Student: How does a binder grip a site where greasy isoleucine and methionine side chains lie among acidic groups, small polar residues and bare backbone? The target is a DUF1330 domain-containing protein from an Acidimicrobiales bacterium, and the binder is a nanobody.

Target sequence: MSTHVLVRYEIIDESAYQRYLELAGPTLAPHGGSLVAKGTETHHFEGGDSLSNFALLEFPNPDAAKAWYASDSYAEAKNARNGAGMMTLSIVES

Starting nanobody: QVQLQESGGGLVQAGGSLRLSCAASGSSVEYSLMGWYRQAPGKQREFVAISLGDMINYAGSVKGRFTISRDNAKNTVYLQMNSLEPEDTAVYYCNVKVDYEHYWGQGTQVTVSA

Backbone model:
């Protein structure tokens, strides 16, 4: 059984986003997390909003995902992403 | 094509307030990521505030002093700037993302005198 975190986001400042990635990427493994998919919308068949990018993270269980999100190491990354754009993160069932 | 018209800049003494406006035309921006950026002479453009719906992010240097808001009926975003400091002197730009494109305004000058 695995837990997923759906990240939906939009970038306004590419360099700030790259700094976020540099800080955030290493924070996953200590909590058993990994990136399993990412992508960008290139065409709308129906609907849509301004969050045109997604990343799908995987963790062993919901408590691991919550611990990762609340960790000091991820907190540094959260500060860096503040100007990169807008992001939502949620635990999703699969 | 989206067009952005900024207004409300000017000269103000330290401690004063200004309200910037960014009126959008050509498309509704109700569900669009919009924000304010600024560029001081000799510096890189920096993030000030961005919003998407009820989500709002502020730069640490302006948090508590500046407030971004929207009037969807007027297709307009605002930046209320309080407790202005000389370090806030810059050209302020509005940005919106519509579809897959970023649109920028022409900028409005804000000058804060000591």
């Amino acid at each position: 059984m695995s837990t997923h975190v759906l990240v939906r986001y939009e970038i306004i400042d590419e360099s700030a986003y790259q700094r976020y990635l540099e800080l955030a990427g290493p924070t996953l493994a200590p909590h058993g997390g990994s990136l399993v998919a990412k992508g960008t919308e290139t065409h709308h068949f129906e609907g849509g909003d301004s969050l045109s990018n997604f990343a799908l993270l995987e963790f062993p269980n919901p408590d691991a995902a919550k611990a990762w999100y609340a960790s000091d190491s991820y907190a540094e990354a959260k500060n860096a992403r503040n100007g990169a754009g807008m992001m939502t993160l949620s635990i999703v069932e699969s | 094509q989206v067009q952005l018209q900024e207004s409300g800049g000017g000269l103000v003494q330290a401690g004063g307030s200004l309200r910037l406006s960014c009126a959008a035309s050509g498309s509704s921006v109700e569900y669009s990521l919009m924000g304010w950026y600024r560029q001081a002479p000799g510096k890189q453009r920096e993030f000030v505030a961005i919003s998407l719906g009820d989500m709002i992010n502020y730069a640490g240097s302006v948090k508590g002093r500046f407030t971004i808001s929207r009037d969807n009926a007027k297709n307009t975003v605002y930046l209320q700037m309080n407790s202005l400091e000389p370090e806030d002197t810059a050209v302020y730009y509005c940005n919106v993302k519509v579809d897959y494109e970023h649109y920028w305004g022409q900028g409005t000058q804000v000058t804060v005198s000591a």

Tutor: It has to cover the nonpolar surface without burying polar groups that lack a partner. At the outset, binder L33 and I50 lie against target I12 and M86, binder K97 forms a salt bridge with target E10, and binder Y100 rests along target E41 to H44. Numbering is sequential along each chain, not an antibody scheme. All structures and effects here come from computation, not experiment.

Student: Taking this nanobody as the parent sequence, what does the Y31→N/N57→Q mutant do?

Tutor: The modelled interaction gets stronger, and both swaps are kept. Position 31, in CDR1, only grazes target S50 either way. In CDR2, N57 hydrogen-bonds to the backbone of target N82 and G85, while the longer Q57 bonds to G83 and G85, giving up contact with M86. Glycines leave backbone accessible to an amide, so reach may matter, though neither swap is tested alone.

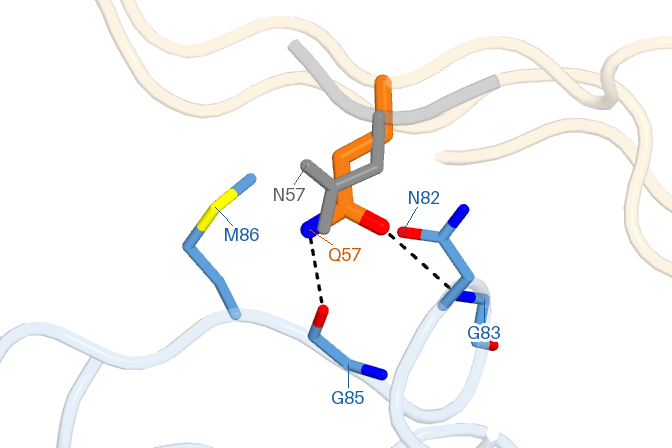
N57→Q near target N82, G83, G85 and M86, with the old side chain gray, the new one orange and target residues blue. These views use one predicted model apiece and draw its polar contacts as dashes; the description keeps to bonds found in a majority of the models.

Student: What about S32→G/L33→R in CDR1?

Tutor: That is a predicted loss, so the parent stays. R33 forms a salt bridge with target E10 and still touches I12 and M86, but the backbone hydrogen bond from position 33 to S50 disappears, and binder Y37 loses hold of target I12 and G83. A charge may sit badly on this greasy patch, or G32 may loosen the loop.

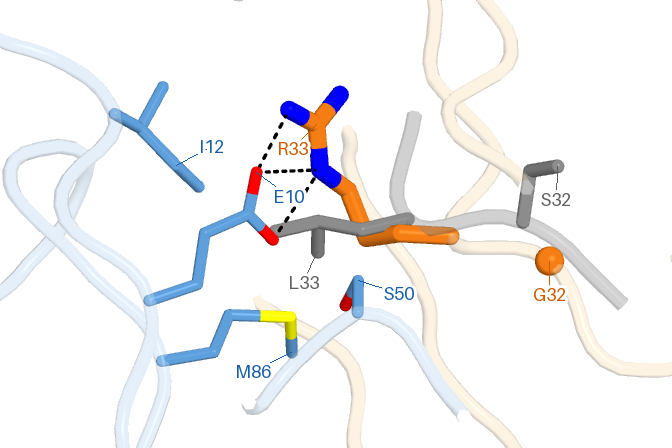
S32→G/L33→R with target E10, I12, S50 and M86.

Student: And L52→F in CDR2?

Tutor: The prediction hardly moves, and leucine stays. The ring keeps leucine's contacts with target S50, L51 and M86 and extends to D49, but the extra reach brings no clear benefit in this parent.

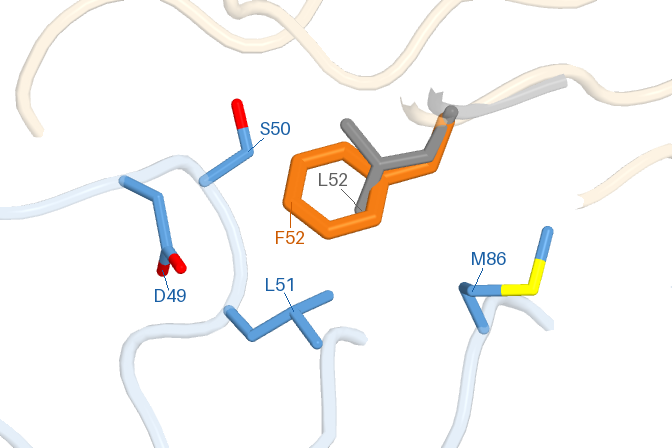
L52→F beside target D49, S50, L51 and M86.

Student: How does I50→M/I56→T/H102→L fare?

Tutor: It is predicted to stabilize the complex and becomes the parent sequence. M50 covers target G83, G85 and M86 as isoleucine does, and position 56 has no lasting contact in either form. In CDR3, L102 stays against target I12 but gives up histidine's hydrogen bonds to E10 and the I11 backbone; binder K97 takes over the bond to I11. Flexible methionine or nonpolar leucine may fit better, but the credit belongs to the set.

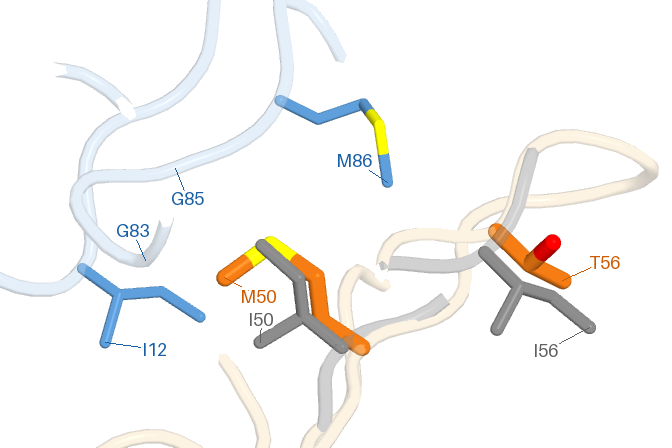
I50→M/I56→T with target I12, G83, G85 and M86.

Student: What happens with S32→I/Y58→H?

Tutor: This mutant is less likely to bind, by the model, and is dropped. Old and new residues alike only brush the target, position 32 at S50 and position 58 at N82. Binder Q57 loses its packing against N82, but the contacts offer little else to explain the result.

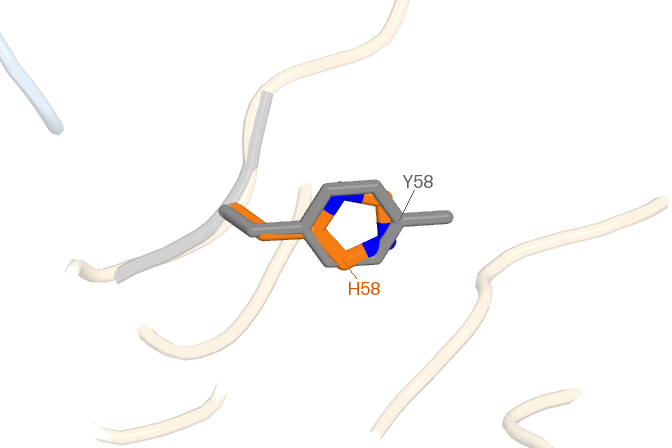
Y58→H, with no target residue near enough to draw.

Student: Suppose the swap is L33→I.

Tutor: We get a predicted gain, and I33 is carried forward. Both isomers touch target E10, I12 and M86, so the difference seems to be shape. With the branch nearer the backbone, the binder's neighboring side chains settle differently: M50 and K97 reach I12, and Q57 reaches M86, although Y37 loses I12 and G83.

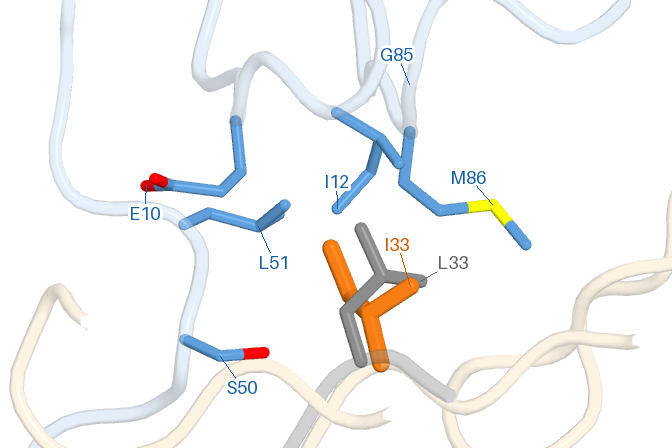
L33→I among target E10, I12, S50, L51, G85 and M86.

Student: What does S32→R do next door?

Tutor: It leaves the modelled interaction about the same and is not kept. Like serine, arginine only skims target S50, and its charge finds no steady partner.

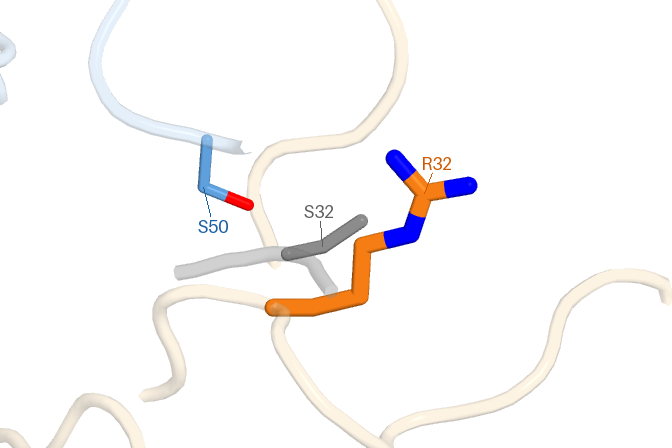
S32→R near target S50.

Student: And L52→F in the present parent?

Tutor: Now it is expected to give a stronger binder, and F52 joins the parent sequence. Leucine here touches target L51 and M86; the ring adds D49, and binder Y100 regains a contact with target H44. Since this swap is neutral in the earlier parent, its value appears to depend on the surroundings, perhaps on I33 or M50, which share M86 with it.

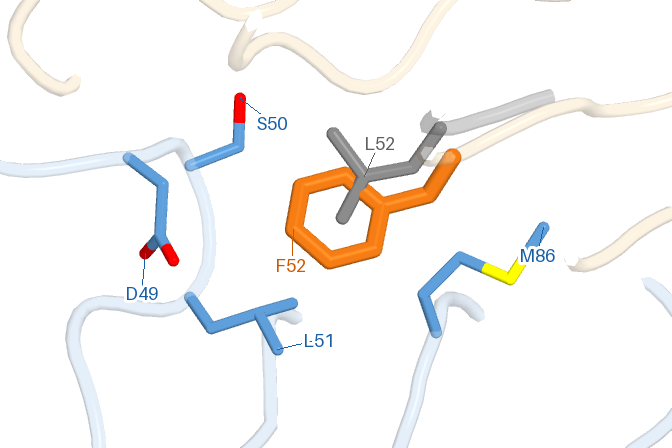
L52→F with target D49, S50, L51 and M86.

Student: With F52 in place, how about S32→R?

Tutor: Again the model sees no real difference, so serine remains. Arginine now grazes target G48 and D49 as well as S50, but approaching an aspartate is not the same as forming a salt bridge.

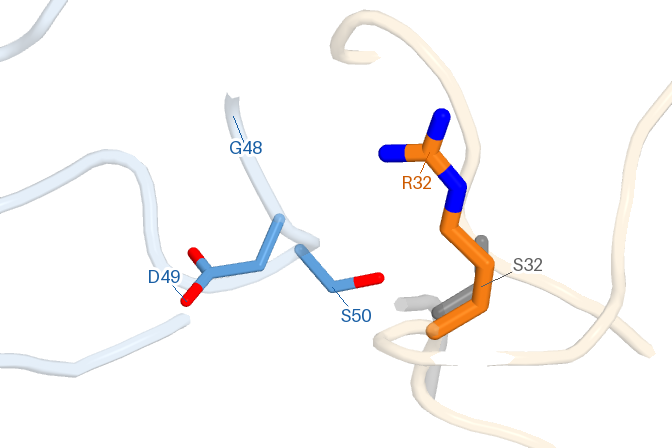
S32→R near target G48, D49 and S50.

Student: What comes of E30→S in CDR1?

Tutor: No appreciable change is predicted, and the parent stands. Neither residue stays in contact with the target, which probably explains why removing the charge matters so little.

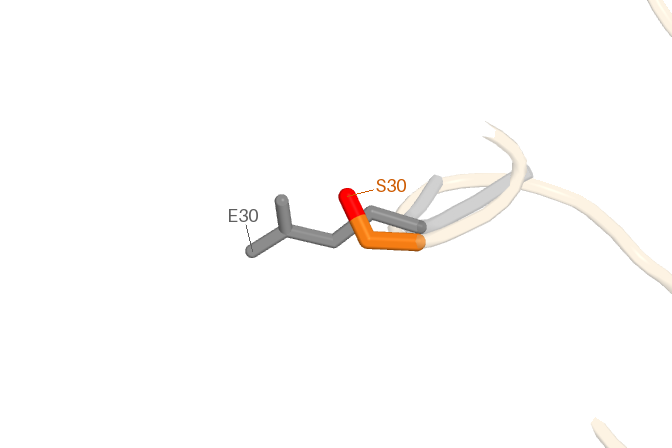
E30→S, with no target residue within drawing range.

Student: How about F52→L/N95→V?

Tutor: The modelled interaction gets weaker, and neither swap is kept. L52 holds target L51 and M86 but lets go of D49, as does binder N31, and I33 loses its backbone hydrogen bond to S50. Position 95, in CDR3, makes no steady contact. Losing the ring is the likelier cause, given its earlier benefit, though V95 could act indirectly.

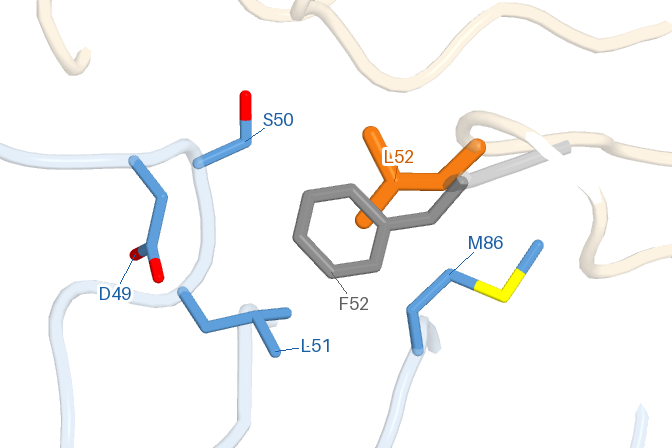
F52→L beside target D49, S50, L51 and M86.

Student: What does N31→Q do?

Tutor: It is neutral in the prediction, so N31 stays. Both amides lie against target D49, and both residues make a backbone-to-backbone hydrogen bond with S50, which needs no particular side chain.

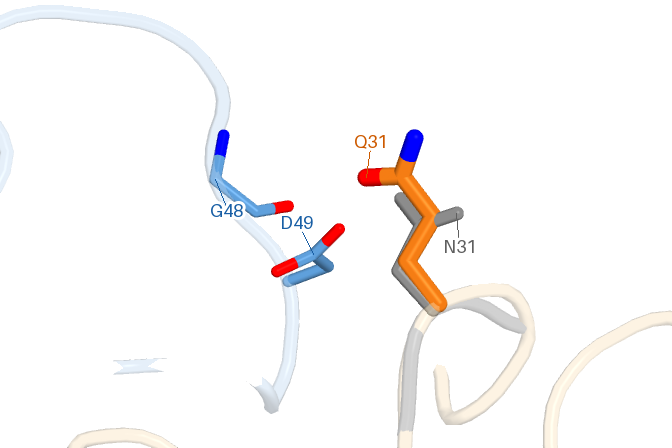
N31→Q next to target G48 and D49.

Student: And N31→T/Y58→F?

Tutor: The mutant is about as likely to bind, by the model, and the parent is retained. T31 keeps the same contacts and adds a hydrogen bond to the backbone of target G48, perhaps one that water would supply equally well. Position 58 bonds to target N82 through its own backbone, so tyrosine's hydroxyl seems dispensable.

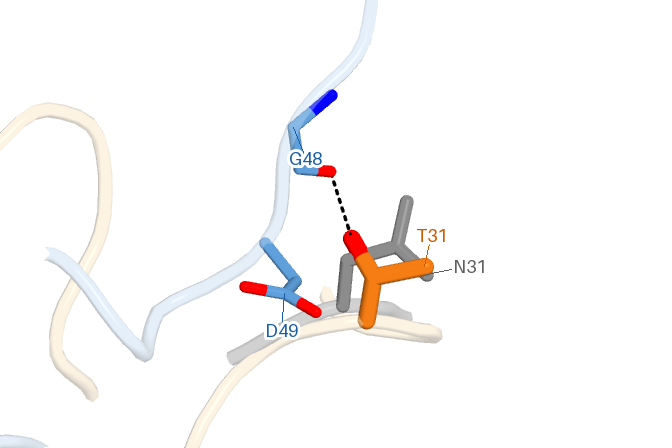
N31→T next to target G48 and D49.

Student: What is the result of I33→N/F52→A/Y100→H?

Tutor: A large predicted loss, and the mutant is discarded. N33 no longer covers target M86, while A52 keeps M86 but cannot reach D49 or L51. In CDR3, Y100 lies along target E41 to H44 and S52, hydrogen-bonding to H44 and the H43 backbone; H100 merely brushes T40, E41 and S52. Each swap removes packing, so the blame cannot be apportioned.

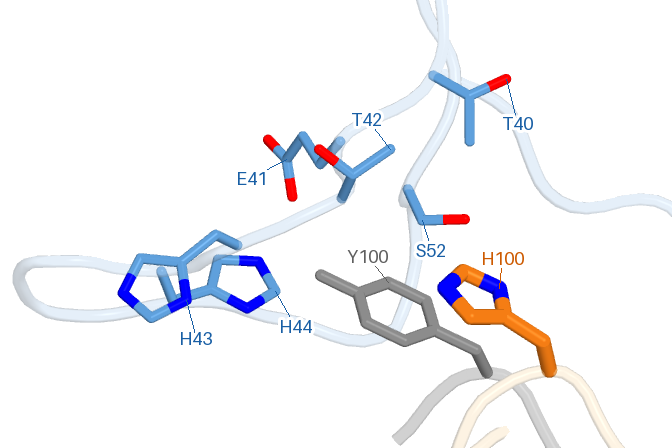
Y100→H with target T40, E41, T42, H43, H44 and S52.

Student: What about F52→Y?

Tutor: It is expected to be a weaker binder, so F52 stays. Tyrosine keeps the contacts with target D49, L51 and M86 and even adds a hydrogen bond to D49. The contacts alone don't explain the loss; possibly stripping water from the hydroxyl and carboxylate costs more than the bond returns.

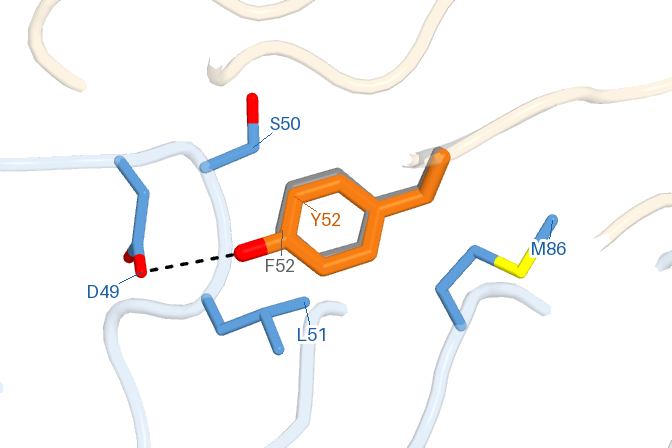
F52→Y beside target D49, S50, L51 and M86.

Student: And M50→N?

Tutor: That is predicted to destabilize the complex severely, and methionine is retained. M50 spans target I12, G83, G85 and M86, whereas asparagine only just reaches G83 and M86. Binder M55 loses M86 too. A short polar amide probably leaves this nonpolar surface poorly covered, and here a single swap is responsible.

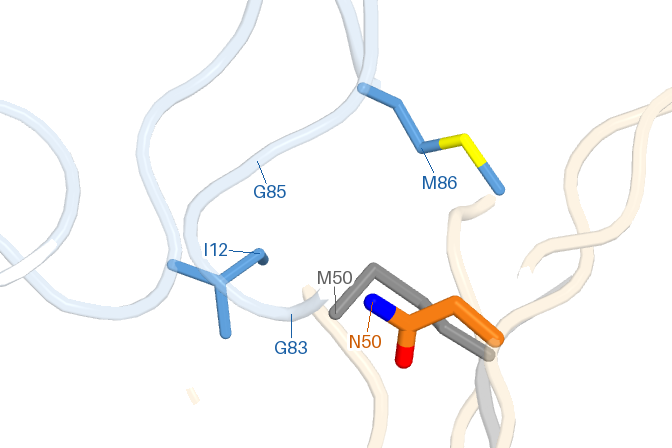
M50→N with target I12, G83, G85 and M86.

Student: What does N31→Y do?

Tutor: The modelled interaction is essentially unchanged, and N31 stays. Tyrosine keeps the contact with target D49 and the backbone bond to S50. This reversal hints that Q57 drives the gain from Y31→N/N57→Q, although the parent has changed since.

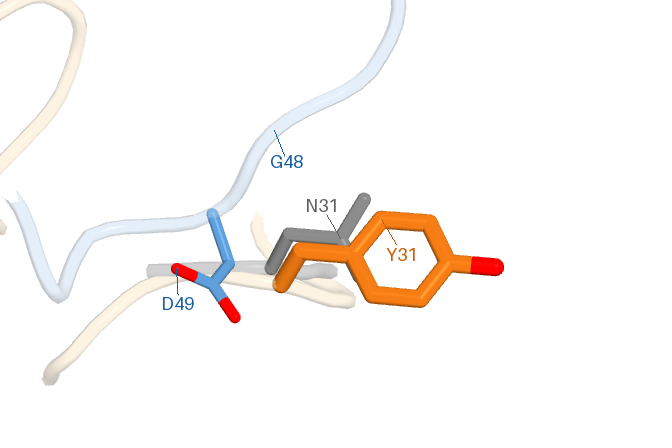
N31→Y next to target G48 and D49.

Student: Which design comes out best overall?

Tutor: The one carrying Y31→N/L33→I/I50→M/L52→F/I56→T/N57→Q/H102→L. It is expected to be a far stronger binder than the starting nanobody, and its interface is predicted with confidence.

Final nanobody: QVQLQESGGGLVQAGGSLRLSCAASGSSVENSIMGWYRQAPGKQREFVAMSFGDMTQYAGSVKGRFTISRDNAKNTVYLQMNSLEPEDTAVYYCNVKVDYELYWGQGTQVTVSA

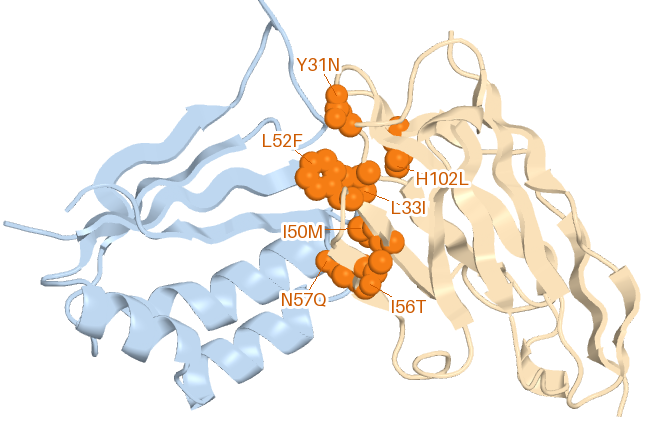
The whole final complex, with the target pale blue, the binder pale orange and side chains that differ from the start as orange spheres.

Student: So what does this target want from a binder?

Tutor: The predictions favor well-fitted nonpolar cover over target I12 and M86: isoleucine at binder position 33, a long hydrophobic residue such as methionine at 50, and, with these in place, phenylalanine at 52 reaching toward target L51 and D49. Around that core, the best model has Q57 bonding to the backbone of target G83 and G85, K97 paired with target E10, and Y100 along target E41 to H44, though none of these is tested alone. Binder positions 31 and 58 hydrogen-bond through backbone, and the side chains tried singly at 30, 31 and 32 matter little.

The predictions disfavor a short polar residue at 50 and a hydroxyl on the ring at 52. Less certainly, since the swaps come in groups, they argue against charged or polar residues at 33 and smaller ones at 52 or 100. An added hydrogen bond or salt bridge does not by itself ensure a predicted gain; the fit of the nonpolar core appears to count for more.